Target, an ArsR/SmtB family metalloregulatory transcription factor from Actinomycetota: MSLMDVALCCPPVTDAVLDEDQAAELSGLLKALADPVRIRLVSLLAAAPNGELCACDLPELLDRAQPTVSHHLSQLTKAGIVEREQRGKWAWFRLRPEQLSAVCVALGGSAICGPDGAPQSGDPSRSGS

Starting minibinder, 63 residues: SSSSSSSSSTIKKLKEAAGMAIALIQAGMEANKNGGVDLKEYAKETEKPAKDAAKALKEALDS

The site was a largely helical face of the target. The binder's first helix lay against target L30, V42, A46, L100 and L107, while its second ran from target L61 and L44, past R40 and P36, to A34 and L30. All structures and outcomes described here are computed predictions, plausible but unverified by experiment. Each variant was compared with the incumbent, the best design up to that point.

When K15→R, L24→M, A43→K and L57→V were introduced into the starting design, predicted binding was greatly weakened. Binder A43 had sat against target L44, with a backbone hydrogen bond to target R40. Lysine lost both and put its positive charge near that arginine, a likely source of repulsion. The shorter V57 also lost target L33.

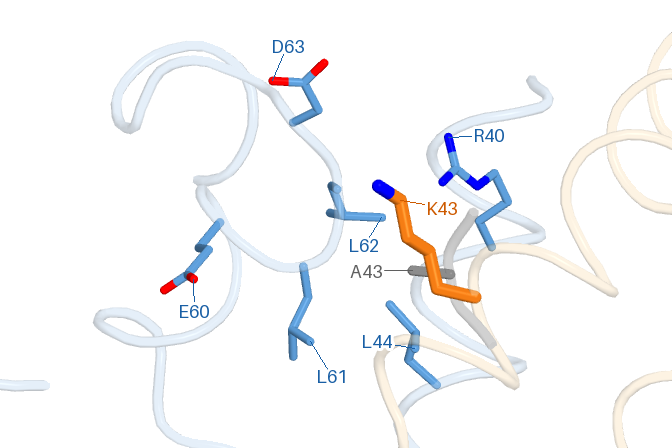
A43→K near target R40, L44 and L61, with the old side chain in gray, the new one in orange and target residues in blue. Each close-up shows one of several predicted models, with close polar atoms joined by dashes; a bond that most other predictions lack is treated as absent in the text.

Introducing L39→F, E47→Y and A50→M gave a steep decline in predicted binding. Binder L39 had nestled among target L44, A47, A48, L53 and L61. Phenylalanine reached P49 but gave up L44, perhaps because a flat ring fitted less well. Binder M50 traded target R40 for S43, and the hydrogen bond from binder Y42 to that serine disappeared.

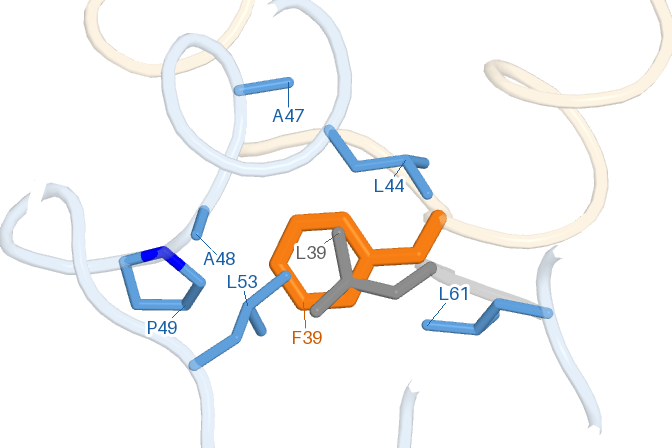
L39→F among target L44, A47, A48, P49, L53 and L61.

As far as modelled binding went, I22→L, V37→A, L57→Q and K58→R were together detrimental. Binder L57 had covered the nonpolar target residues L30, L33 and A34. Glutamine hydrogen-bonded to the A34 backbone but left both leucines, probably a poor exchange on so greasy a patch. Binder R58 only grazed target A34, though L22 added target C104.

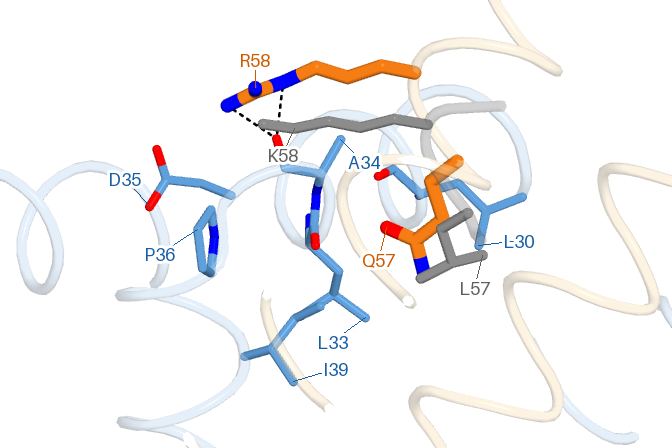
L57→Q and K58→R beside target L30, L33 and A34.

The variant with L39→H, Y42→L and E47→Y was predicted to bind less tightly than the incumbent. Binder H39 gained a hydrogen bond to the target L44 backbone, but lost L53 and placed a polar ring in nonpolar surroundings. Binder L42 touched target L44 in place of S43 and A47, abandoning the surface that the tyrosine ring had covered.

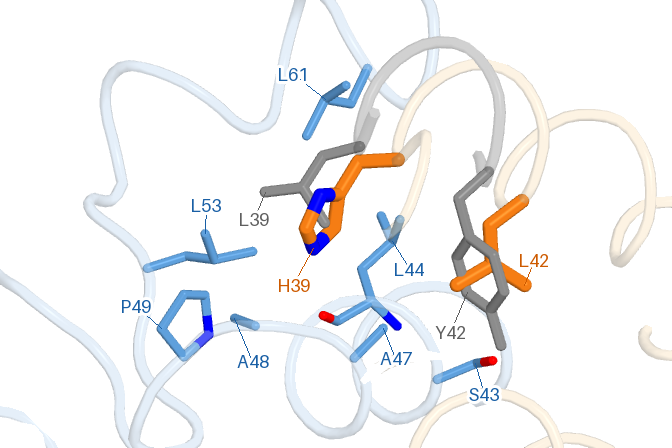
L39→H and Y42→L near target S43, L44, A47 and L53.

The prediction for E47→D, A53→D, L57→F and L61→A was a large loss in affinity. Binder D47 formed a salt bridge with target R40, and F57 retained the leucine's partners. Alanine at binder 61, however, no longer reached target L30 and K31, and D53 brought a charge near the nonpolar target I39. Either could have outweighed the new bridge.

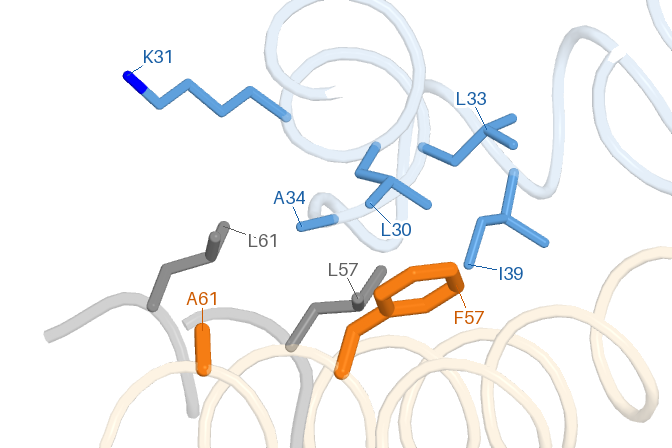
L57→F and L61→A with target L30, K31, L33 and A34.

The Y42→F, E47→G, A53→S and L57→M variant lost predicted affinity. Binder F42 stayed against target S43 and A47, without the hydroxyl's hydrogen bond. G47 all but let go of target R40, and glycine tends to destabilize a helix. Binder M57 exchanged target L30 for I39.

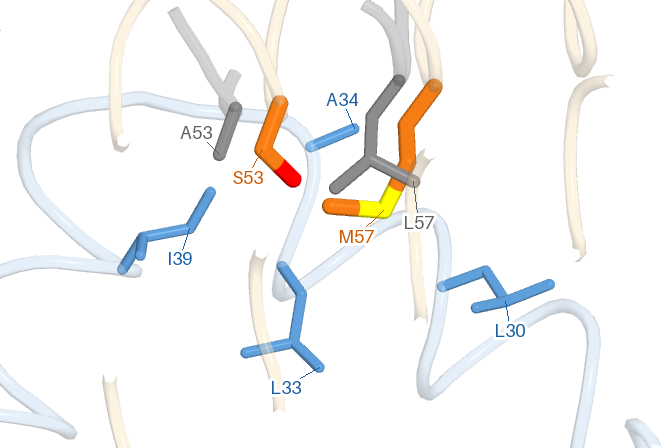
L57→M and A53→S near target L30, L33, A34 and I39.

When Q26→D, G28→A and Y42→E were introduced, predicted binding fell sharply. The model could not place this binder reliably, so its contacts offered no explanation. In the incumbent, binder Q26 had hydrogen-bonded to the target I112 backbone and Y42 had covered target S43 and A47, roles that shorter, charged side chains might fill poorly.

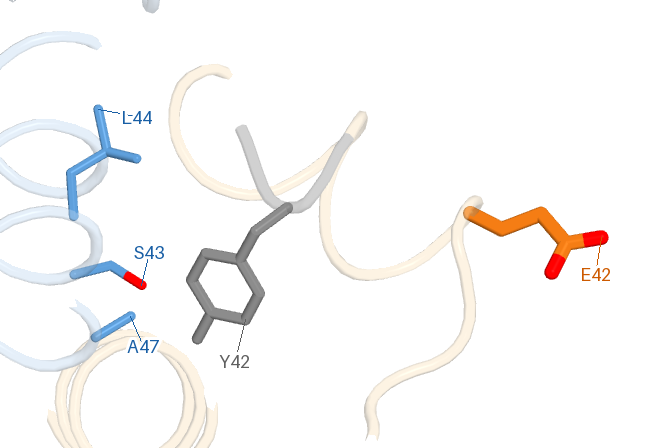
Y42→E near target S43, L44 and A47, with the variant laid onto the earlier design's pose.

Introducing A53→P, A54→T and K58→G brought a large drop in expected binding, again without a trustworthy placement. Binder A54 had rested on target D35 and P36, and K58 on target A34. Proline and glycine both disfavor helices and may have disrupted this stretch of the binder's second helix.

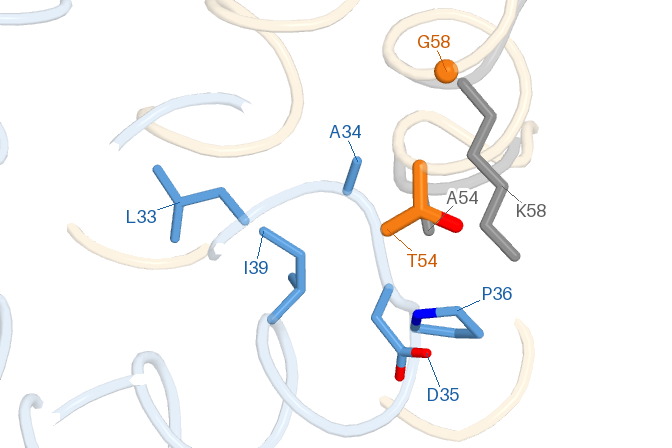
A54→T and K58→G beside target A34, D35 and P36.

For predicted binding, K40→R, A43→E and A54→I were strongly detrimental. Binder R40 hydrogen-bonded to the target L61 backbone, E43 formed a salt bridge with target R40, and I54 added target A34 and I39. But the binder shifted, and its E47 and A50 lost target R40 and I39, respectively. Larger residues at the former alanines may have prevented the helix from seating closely.

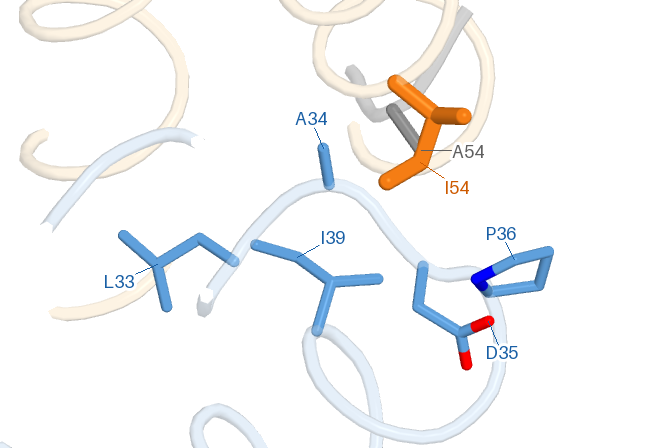
A54→I against target A34, D35, P36 and I39.

The variant with I22→M, Y42→F and T46→I was predicted to bind more tightly than the incumbent. Binder I22 had touched target I112, whereas the longer, flexible methionine reached a nonpolar cluster of target C10, L100 and V103. Binder I46 lay against target R40, which threonine had only brushed, and F42 kept target S43 and A47. Better nonpolar packing was the likely cause, though no edit was tested alone. All three were carried forward in the new incumbent.

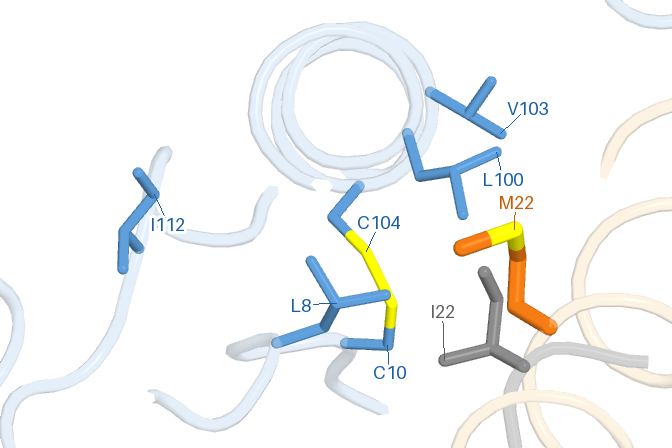
I22→M among target C10, L100, V103 and I112.

The forecast for K15→R, A43→L and K51→R was a severe loss in affinity. In the new incumbent, binder K15 had touched target V13 and L107 and hydrogen-bonded to the backbone of T14 and A16, while binder K51 had met target P36. The binder moved, and none of the edited residues held a lasting contact. With lysine, glutamate and leucine all appearing in large losses, binder position 43 seemed short of room whatever the charge.

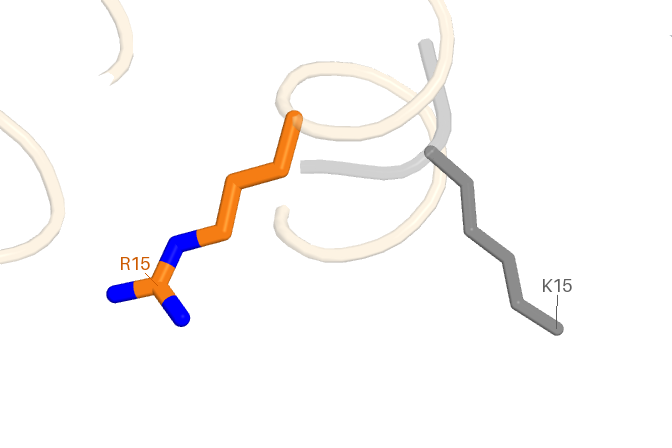
K15→R, with the old binder laid onto the new pose and no target residue close enough to be drawn.

The E47→A, A53→M and L57→V variant had lower computed affinity. Binder A47 still touched target R40, and M53 reached target L33 and I39. However, V57 again fell short of target L33, and binder A50 lost target I39. The methionine may have displaced existing packing more than it added any.

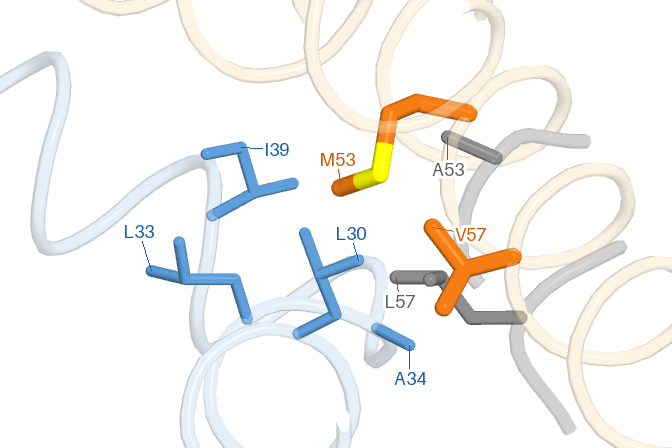
L57→V and A53→M around target L30, L33, A34 and I39.

When G19→S, N32→R and K33→E were introduced, predicted binding was essentially unchanged, and the incumbent was kept. Binder R32 preserved the asparagine's contact with target A47 and its hydrogen bond to the A48 backbone, while extending to P49. Binder S19 merely skimmed target L107. Position 33 had no persistent partner in either design, which may be why reversing its charge was tolerated.

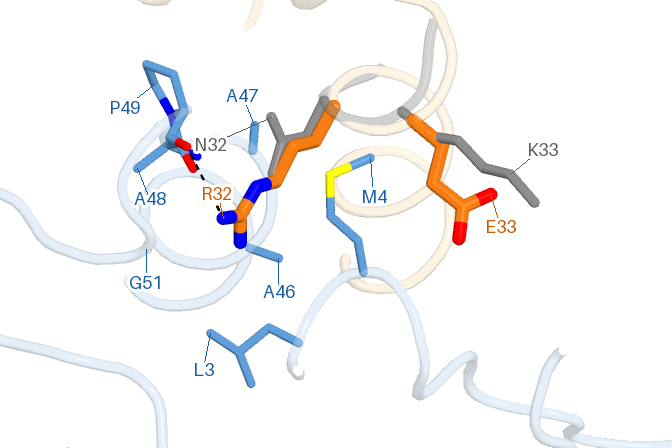
N32→R and K33→E near target A47, A48 and P49.

Introducing E16→M, L39→W and K44→W produced a decline in modelled binding. Binder M16 lost the glutamate's contact with target V13, and W44 hardly engaged target R40. Binder W39 kept target L44, A47 and L61 and added A48 and P49. The contacts did not clearly explain the loss, although every ring tried at binder 39 had come in a poorer variant.

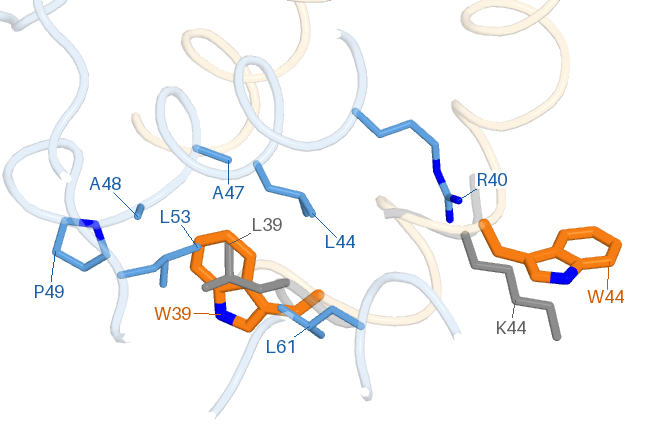
L39→W and K44→W with target R40, L44, A47, P49 and L61.

In terms of expected binding, A21→F, V37→L and A54→F were unfavorable. Binder F21 left target I39 for L33, V42 and L100, while binder I25 lost target L100 and binder L24 lost target I39. The ring may have crowded its neighbors. Binder F54 added target A34 and L37 met target A47, without a net benefit.

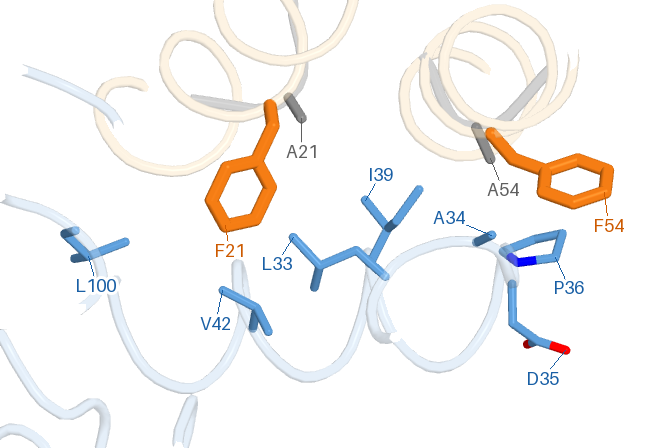
A54→F and A21→F near target L33, A34, P36, I39, V42 and L100.

The variant with K15→L, A18→M, A21→I and D62→N was expected to bind more tightly than the incumbent. Binder L15 gave up the lysine's hydrogen bonds and settled against target P12, L107 and G109. Where binder A18 had touched target L30 and L107, methionine spanned C10, L30, L33, V103 and C104. Binder I21, unlike phenylalanine, kept target I39 while adding L33, and N62 stayed off the interface. The first helix probably filled this nonpolar surface more completely, though the credit could not be divided. All four edits passed into the new incumbent.

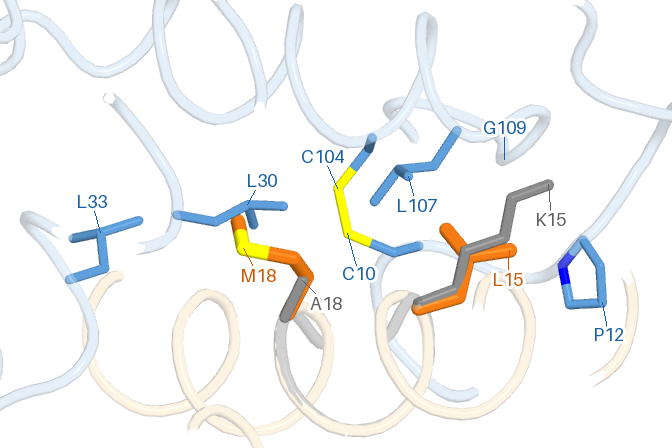
K15→L and A18→M with target C10, P12, L30, L33, C104 and L107, the old binder laid onto the new pose.

The prediction for G28→V, M29→W and N32→I was a steep loss in affinity. Binder I32 lacked the hydrogen bond to the target A48 backbone that both asparagine and arginine had made. Binder W29 left target P97 for A46 and P119, and V28 pressed against target A46 and A47. The added bulk may have disturbed the whole helix, since binder L15, M18 and M22 lost target P12, C10 and C9, respectively.

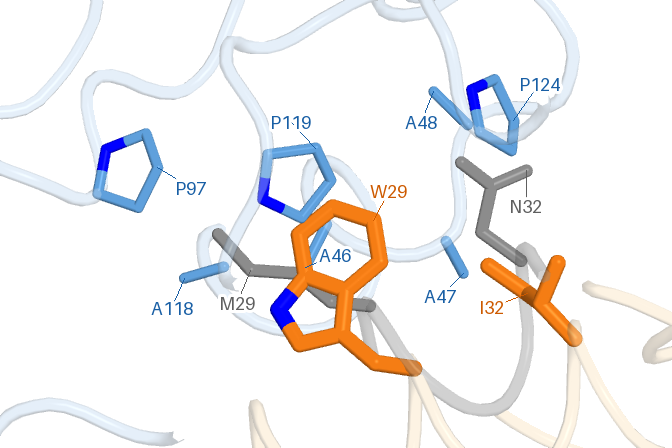
M29→W and N32→I near target A46, A47, A48, P97 and P119.

The L15→F, L24→T, L57→I and L61→Y variant lost much of its predicted affinity. Binder F15 retained only target L107, and M18 lost target C10 and L33, suggesting that the ring upset the packing around it. Binder I57 kept the leucine's partners. New hydrogen bonds, from binder T24 to target S43 and from binder Y61 to the target S27 backbone, did not compensate.

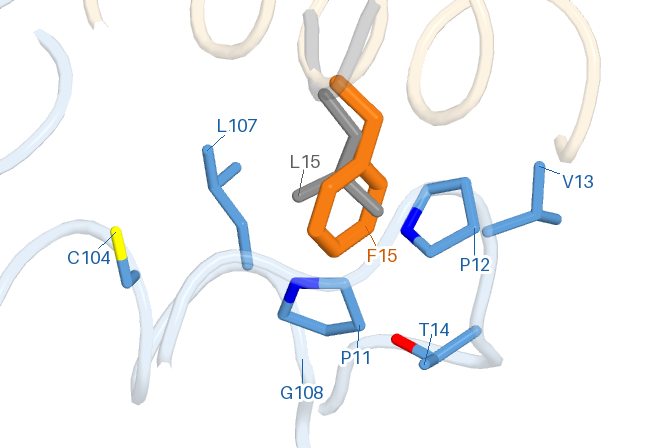
L15→F beside target P12, V13, C104 and L107.

The best design overall carried K15→L, A18→M, A21→I, I22→M, Y42→F, T46→I and D62→N. It was predicted to bind far better than the start, with a confidently modelled interface.

Final sequence: SSSSSSSSSTIKKLLEAMGMIMALIQAGMEANKNGGVDLKEFAKEIEKPAKDAAKALKEALNS

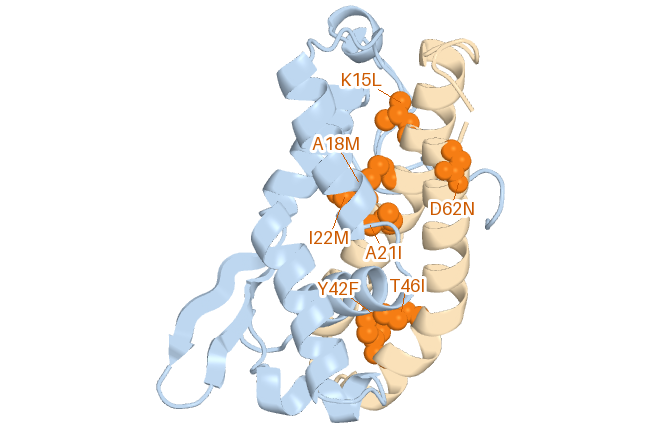
The whole final complex, with the target in pale blue, the binder in pale orange and side chains that differ from the start as orange spheres.

The predictions favored well-fitted nonpolar side chains, although edits always came in groups and single-position preferences remain inferences. On the binder's first helix, they favored L15, M18, I21 and M22, alongside the original I11, L14 and I25, covering the surface formed by target C9, C10, P12, L30, L33, I39, L100, V103, C104 and L107. At binder 32, they favored a side chain able to hydrogen-bond to the target A48 backbone.

On the second helix, they favored leucine at binder 39 against target L44, A47 and L61, an aromatic ring at 42 over target S43 and A47, and isoleucine at 46 along target R40. Small alanines suited binder 43, 50 and 54, where the helix ran close to the target. Leucines suited binder 57 and 61, over target L30 to A34.

The predictions argued against enlarging those alanines, placing rings at binder 15, 21 or 39, adding bulk around 28 and 29, and putting proline or glycine into the second helix. New salt bridges and hydrogen bonds did not rescue variants that gave up nonpolar packing.